Mutating a minibinder against UPF0473 protein A6M13_01190

A tryptophan, the only one in a site made of helices, strands and loops, marks the surface of interest on UPF0473 protein A6M13_01190 from Caryophanon. The binder is an 84-residue miniprotein with a proline-rich leading loop and four helices. All structures and binding outcomes here are computational estimates, and none has been measured.

Target sequence, possibly one domain of the protein: MEEQTFTLQNEVGEDVTCRVVFTFDAEEHSYVLFTVVGDETGQVSALRYILDDNGELSDFADIETDEEWAMVEEVMNTIVSEFSEDQQNFITVTNEQGDDVEFQILHRFQHPETQKDYLFYGDLDDNGMVTEVFASAYASGNNGEVLDLLPIETDDEWAFVEAVLQSLQGEQ

Starting binder: GPPPPPRKLPVSKDMAFYLQLLSMVEKVFGEPASRRLRRLFKEDLDEFLEEARSYIRRLIKDPERRKFYEEMAEKLVERMKRKQ

The predicted pose of the binder on its target:
């Protein structure tokens, strides 16, 4: 769980902090996958590296060949997809038949005036794709977890929730 | 208290996919990334599609599922262009 970082310099010589996501060794080189702190895209980048005498990442170099990029990209995609699975939040809802059904949490939002918490969630098909979208209010725990689903009760609440949905879909 | 009854929202399958993509991007790459993708969806559908494909290739490991997600992104953009 410890966060590992290193520093690169940008085009104007300013220090840029990079957060290590993963390191791996191939036959000829070692690679670091990282994100740039403050980058709004959250893009994962890659460089070659060598460990220094203290065991720290150093001597960073660009990846040079198409074959090298293809291998690094495959590793990157594997790591990103595994991280994506770990980051997805799910809830269990009991349906009308009494079965527990798992749904994916899609978006959380709060009403600015009432401070009530809401979420959109979706069912999953056999391919893991969301096909239908639902809404609920929820009670949050101290760590932001969903403790309980609560009803959306008033017309004003529904109007707010529907406006958020329309905004997310690019309407209005 | 009793669980609320589920209420299905009037969301098409391609829009459900869009919402799922935004969620996946935000959770893996952060809120600034998902906000940019939302902005592109409203302002520049061609660039939205380019960036959506890039995200899908990183997020989805299985080639058949990746192809399906990319096709959904293309259909979403095609439909949105018709509305303009």
């Amino acid at each position: 769980m410890e966060e590992q970082t290193f520093t690169l310099q940008n085009e104007v010589g300013e220090d840029v902090t990079c957060r290590v996501v993963f390191t791996f060794d191939a036959e000829e080189h070692s690679y670091v996958l990282f994100t740039v702190v403050g980058d709004e895209t959250g893009q994962v980048s890659a460089l070659r590296y060598i460990l220094d005498d203290n065991g720290e990442l150093s001597d960073f170099a660009d990846i040079e060949t198409d074959e090298e990029w293809a291998m690094v990209e495959e590793v990157m995609n594997t790591i990103v997809s595994e991280f994506s699975e770990d980051q997805q939040n799910f809830i269990t809802v009991t349906n009308e038949q009494g079965d527990d059904v798992e749904f994916q949490i899609l978006h959380r939002f709060q009403h600015p005036e009432t401070q009530k918490d809401y979420l959109f969630y979706g069912d999953l098909d056999d391919n893991g794709m969301v096909t239908e979208v639902f809404a609920s209010a929820y009670a949050s725990g101290n760590n932001g977890e969903v403790l309980d689903l609560l009803p959306i009760e008033t017309d004003d609440e529904w109007a707010f929730v529907e406006a958020v949905l329309q905004s997310l879909q690019g309407e209005q | 208290g009793p669980p609320p009854p589920p209420r299905k929202l009037p969301v098409s399958k391609d829009m459900a996919f869009y919402l799922q993509l935004l969620s996946m991007v935000e959770k893996v790459f952060g809120e600034p990334a998902s906000r940019r993708l939302r902005r592109l969806f409203k302002e520049d559908l061609d660039e939205f599609l380019e960036e959506a494909r890039s995200y899908i290739r990183r997020l989805i490991k299985d080639p058949e599922r990746r192809k399906f997600y990319e096709e959904m992104a293309e259909k979403l953009v095609e439909r949105m262009k018709r509305k303009q």

Each round mutates the reference, meaning the best design so far, and is compared with it. Mutations are always in the binder.

Round 1. What does L9->F do in the binder's leading loop? Prediction: The mutant ranks worse, and the starting design remains the reference. Leucine rests against the target's F120, V133, F134, A135 and L165. Phenylalanine keeps the backbone hydrogen bond to V133 and still touches A135 and L165, but trades the other packing for target W158, V161 and E162. Binder V11 also loses target L165. The rigid ring probably cannot settle where the branched leucine fits.

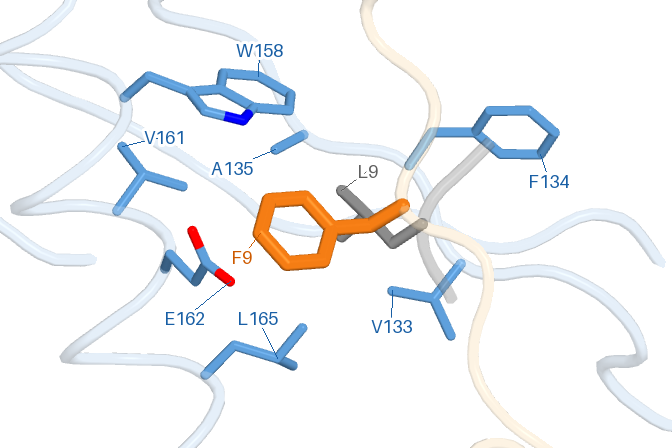
L9->F near target V133, F134, W158 and L165, with the old side chain gray, the new one orange and target residues blue. Dashes in these pictures mark polar contacts in a single prediction; the description keeps to bonds found in a majority of the models.

Round 2. How do S23->A in helix 1 and E50->R in helix 3 fare together? Prediction: The ranking is essentially unchanged, so neither is kept. Alanine still packs against target L106 but lacks the hydroxyl that bonds to its backbone. Position 50 has no lasting contact with the target with either charge. The serine's bond may be dispensable, although the paired mutations could mask each other.

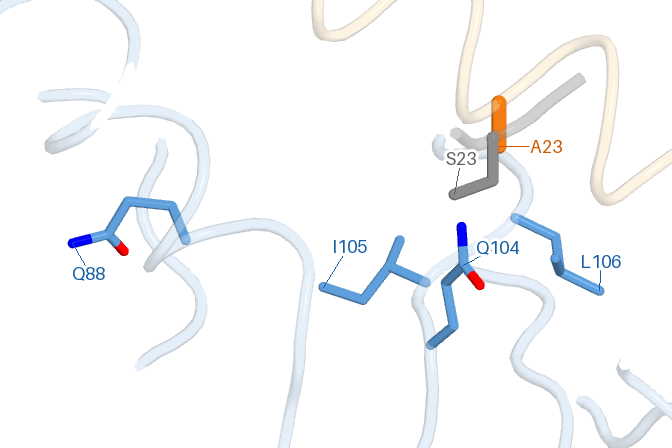
S23->A beside target Q104, I105 and L106.

Round 3. What follows from Y18->R in helix 1? Prediction: The design underperforms in silico and is set aside. Tyrosine bonds to the backbone of target L168 and lies against Q169. Arginine does both and adds a bond to the Q169 backbone. Farther away, however, binder V28 loses target F83 and S84, and binder A16 loses target T131. The aromatic ring may help seat the helix in a way that extra hydrogen bonding cannot replace.

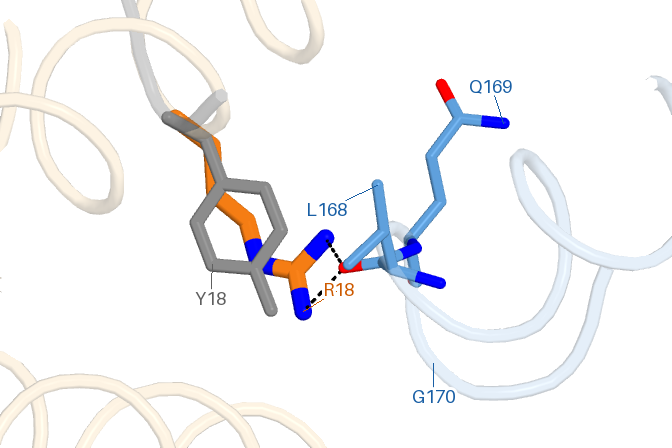
Y18->R beside target L168, Q169 and G170.

Round 4. Near the end of helix 1, what is the effect of K27->N? Prediction: The effect is positive, and this design becomes the reference. Lysine simply leans on target Q87 and Q88. Asparagine stays against Q87 and forms a hydrogen bond to Q88, while binder M24 gains packing on that same glutamine. A short, neutral amide plausibly suits this amide-rich patch better than a long, flexible cation.

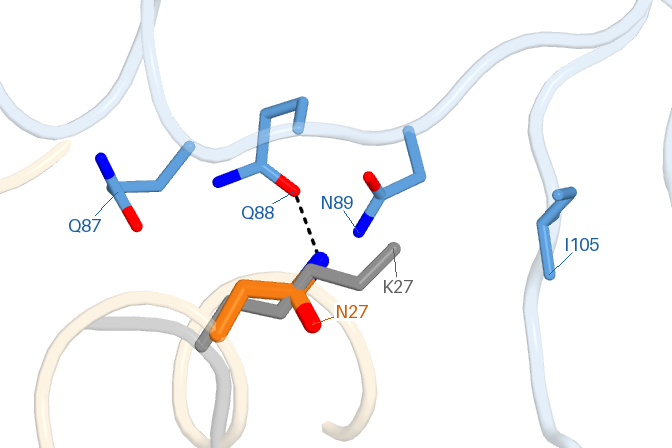
K27->N among target Q87, Q88 and N89.

Round 5. How does R39->V in helix 2 compare? Prediction: It ranks about level with the reference, so arginine stays. R39 forms a salt bridge with target E40, whereas valine makes no persistent contact. The bridge seems to add little, perhaps because water competes well for charges on a target loop.

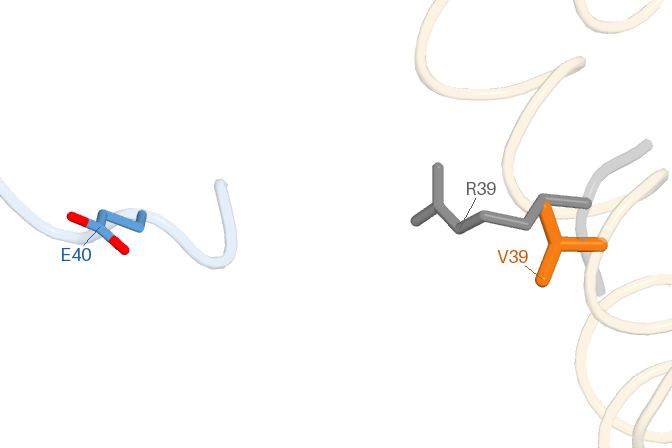
R39->V near target E40.

Round 6. What happens with V28->N in helix 1? Prediction: Predicted affinity is lower, and the mutation is dropped. Valine packs against F83 and S84 on a target helix. Asparagine only grazes target E85, and the binder shifts position, with its M24 leaving target Q88 and its N27 leaving Q87. A polar amide is likely a poor partner for the phenylalanine ring, which favors a nonpolar neighbor.

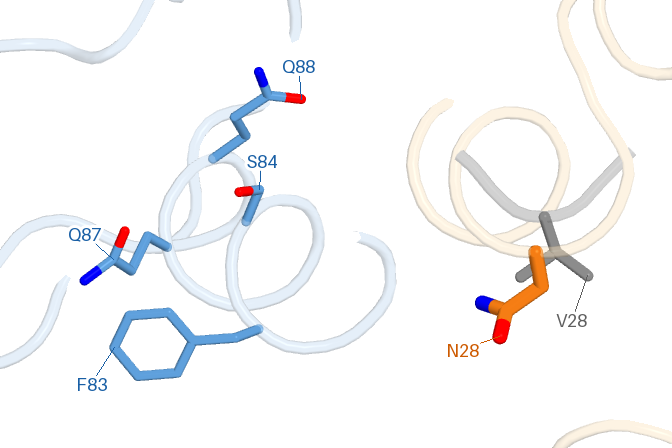
V28->N near target F83, S84, Q87 and Q88.

Round 7. Where does the pair F29->M in helix 1 and L59->Y in helix 3 land? Prediction: It ranks lower, and both are discarded. Phenylalanine covers target G42 and V80, while methionine reaches only G42. At position 59, leucine brushes target S81 and S84, and tyrosine takes up packing on V80. Binder S23 also loses its bond to the target L106 backbone. Covering V80 from another position may be an imperfect substitute, but neither mutation can be blamed alone.

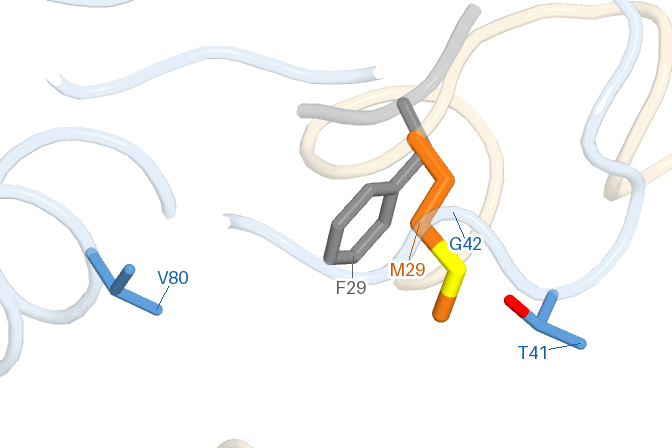
F29->M near target T41, G42 and V80.

Round 8. What does S23->Y do in helix 1? Prediction: The mutant ranks worse, so serine is retained. In this reference, serine bonds to the backbone of target I105 and L106. Tyrosine gives up those bonds, packs against both residues and target N89, and hydrogen-bonds to N89. Meanwhile binder N27 loses target Q87 and Q88, and binder M24 loses Q88. Since alanine is tolerated in round 2, the likely problem is bulk displacing the neighbors.

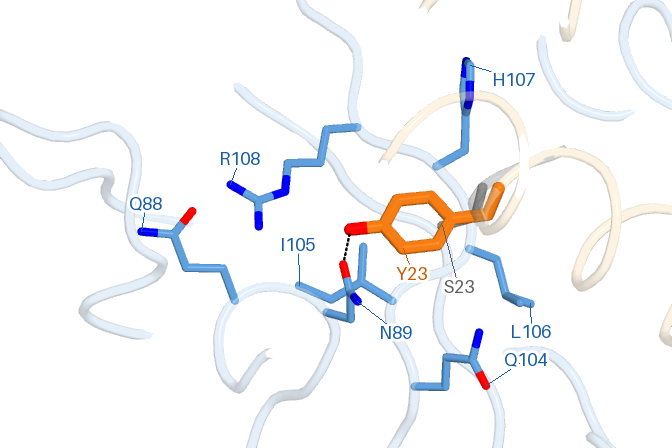
S23->Y beside target Q88, N89, I105 and L106.

Round 9. What comes of F41->S in helix 2? Prediction: The effect is strongly negative, and the reference stands. Phenylalanine makes only glancing contact with target Q169, yet with serine the complex cannot be modelled with confidence. So slight a contact does not explain the result. The ring may instead support the binder's own fold.

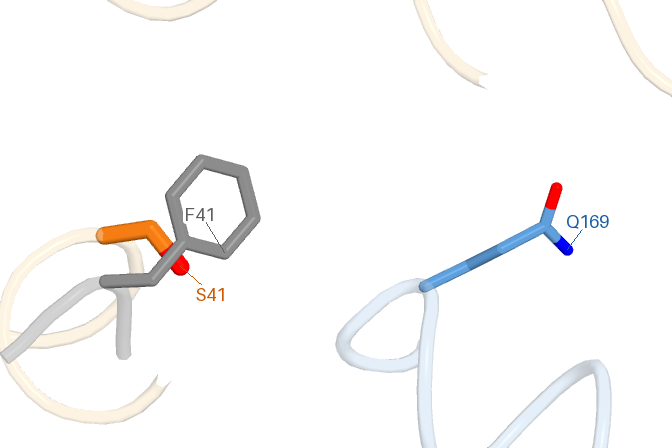
F41->S near target Q169.

Round 10. How does P32->S in helix 2 perform? Prediction: It outperforms the reference in silico and replaces it. Proline packs on target E40. Serine keeps that contact, adds target G38 and hydrogen-bonds to the G38 backbone. The backbones of binder N27 and V28 also gain bonds to target R19, though binder R58 loses its backbone bond to target S81. A small hydrogen-bond donor probably lets this part of the binder nestle against the acidic loop.

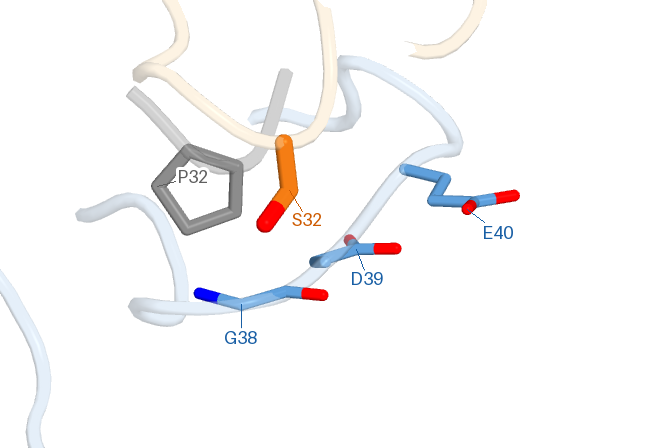
P32->S beside target G38, D39 and E40.

Round 11. At the same position, what is the result of S32->Y? Prediction: The design ranks lower, and serine is carried on. Tyrosine packs against target E40 and T41 but loses G38, including the hydrogen bond. The bonds from binder N27 and V28 to target R19 vanish too. Tyrosine also has a hydroxyl, but presumably holds it too far out. Of the residues tried here, only serine is both compact and a donor.

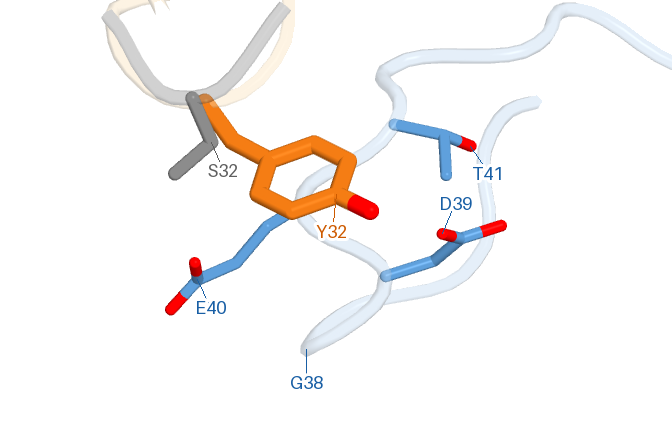
S32->Y beside target G38, E40 and T41.

Round 12. One turn along helix 2, how does R36->H fare? Prediction: It underperforms in silico, leaving the reference as it is. Both side chains pack against target E40, so the direct contact explains little. With histidine, binder S32 loses its bond to target G38, and binder N27 and V28 lose theirs to target R19. Arginine's reach and positive charge may help hold the acidic loop in place.

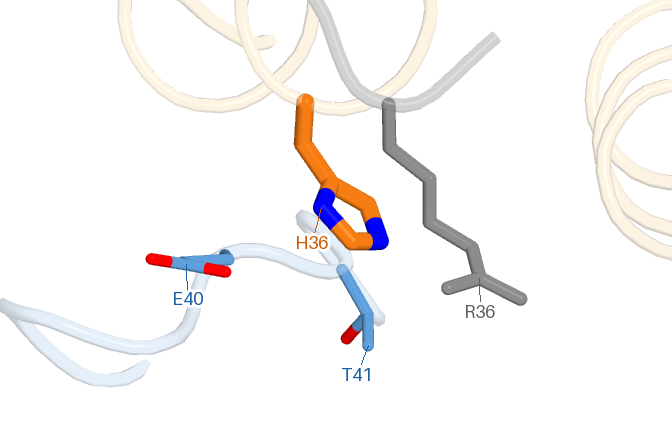
R36->H beside target E40 and T41.

Round 13. What does M24->H do in helix 1? Prediction: Predicted affinity is much lower, and methionine stays. Methionine packs on target Q88, while histidine bonds to target Q104 instead. Binder S23 loses its bond to the target L106 backbone, and binder N27 its bond to target R19. A stiff, polar ring probably fits badly in a space that a flexible, nonpolar chain can fill.

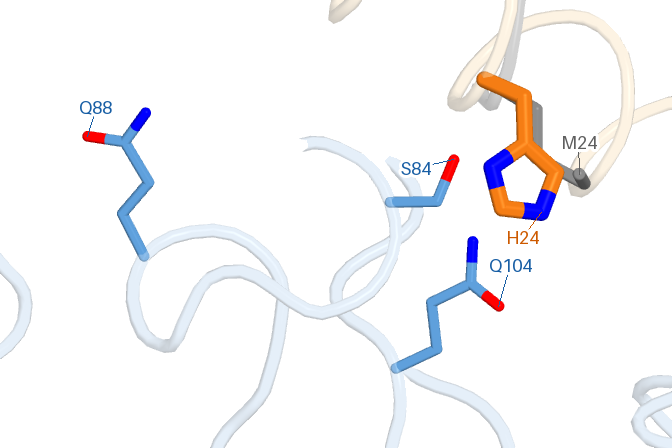
M24->H near target S84, Q88 and Q104.

Round 14. What is the joint effect of F17->H in helix 1 and F68->L in helix 4? Prediction: The pair ranks higher, and both enter the reference. F17 only skims target M129 and V130, whereas histidine packs on M129 and bonds to the V130 backbone. F68 touches target N127, and leucine there reaches M129 as well. Binder M72 lets go of that methionine, and binder Y69 loses a bond to target G128. The pair may fit this loop more closely, but their separate contributions are unknown.

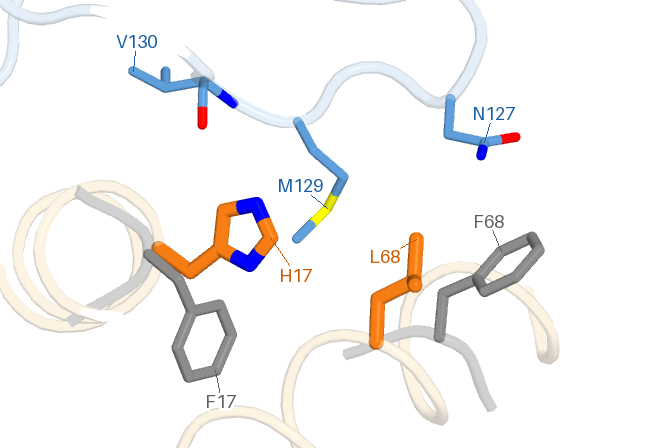
F17->H and F68->L around target N127, M129 and V130.

Round 15. How does Q20->R in helix 1 compare? Prediction: The effect is negative, so glutamine is kept. Glutamine bonds to target Q104 and to the backbone of G128 and V130, while packing on L106, M129 and V130. Arginine packs on target Q104, L106, L124 and V130 but replaces those bonds with a link to Q88, which binder M24 and N27 both lose. The longer chain seems to overshoot a niche suited to an amide that both donates and accepts hydrogen bonds.

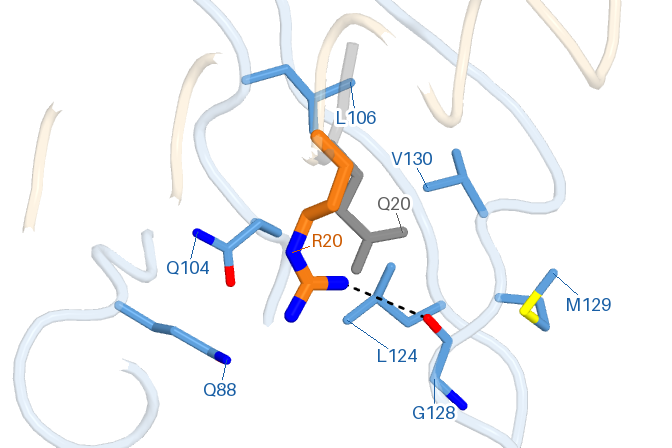
Q20->R among target Q88, Q104, G128 and V130.

The best design overall comes from round 14 and carries F17->H, K27->N, P32->S and F68->L. It ranks far better than the start in silico, and its interface is modelled with confidence.

Final binder: GPPPPPRKLPVSKDMAHYLQLLSMVENVFGESASRRLRRLFKEDLDEFLEEARSYIRRLIKDPERRKLYEEMAEKLVERMKRKQ

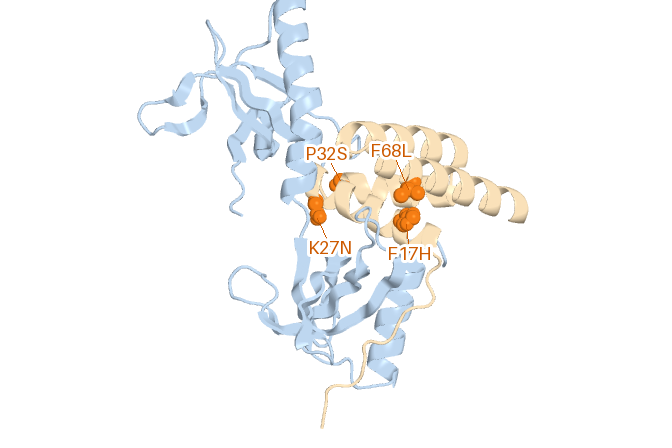
The whole final complex, with the target pale blue, the binder pale orange and side chains that differ from the start as orange spheres.

For this target, the predictions favor a mix of nonpolar packing and well-placed neutral hydrogen bonds. The nonpolar anchors are binder L9 against target F120, V133 and L165, binder M24 against Q88, and binder V28 against F83. Aromatic rings are favored at binder positions 18 and 41, and possibly 29. The polar anchors are binder Q20 at target Q104 and the G128 to V130 loop, binder N27 at Q88, and binder S32 at G38. Binder H17 and L68 are favored as a pair around target M129. Near target E40, arginine is preferred to histidine at binder position 36 but appears optional at 39.

The predictions argue against aromatic bulk at binder positions 9, 23 and 32, the polar replacements tried at 24, 28 and 41, and arginine at 18 or 20. Above all, they discourage gaining a local contact at the cost of those its neighbors already make.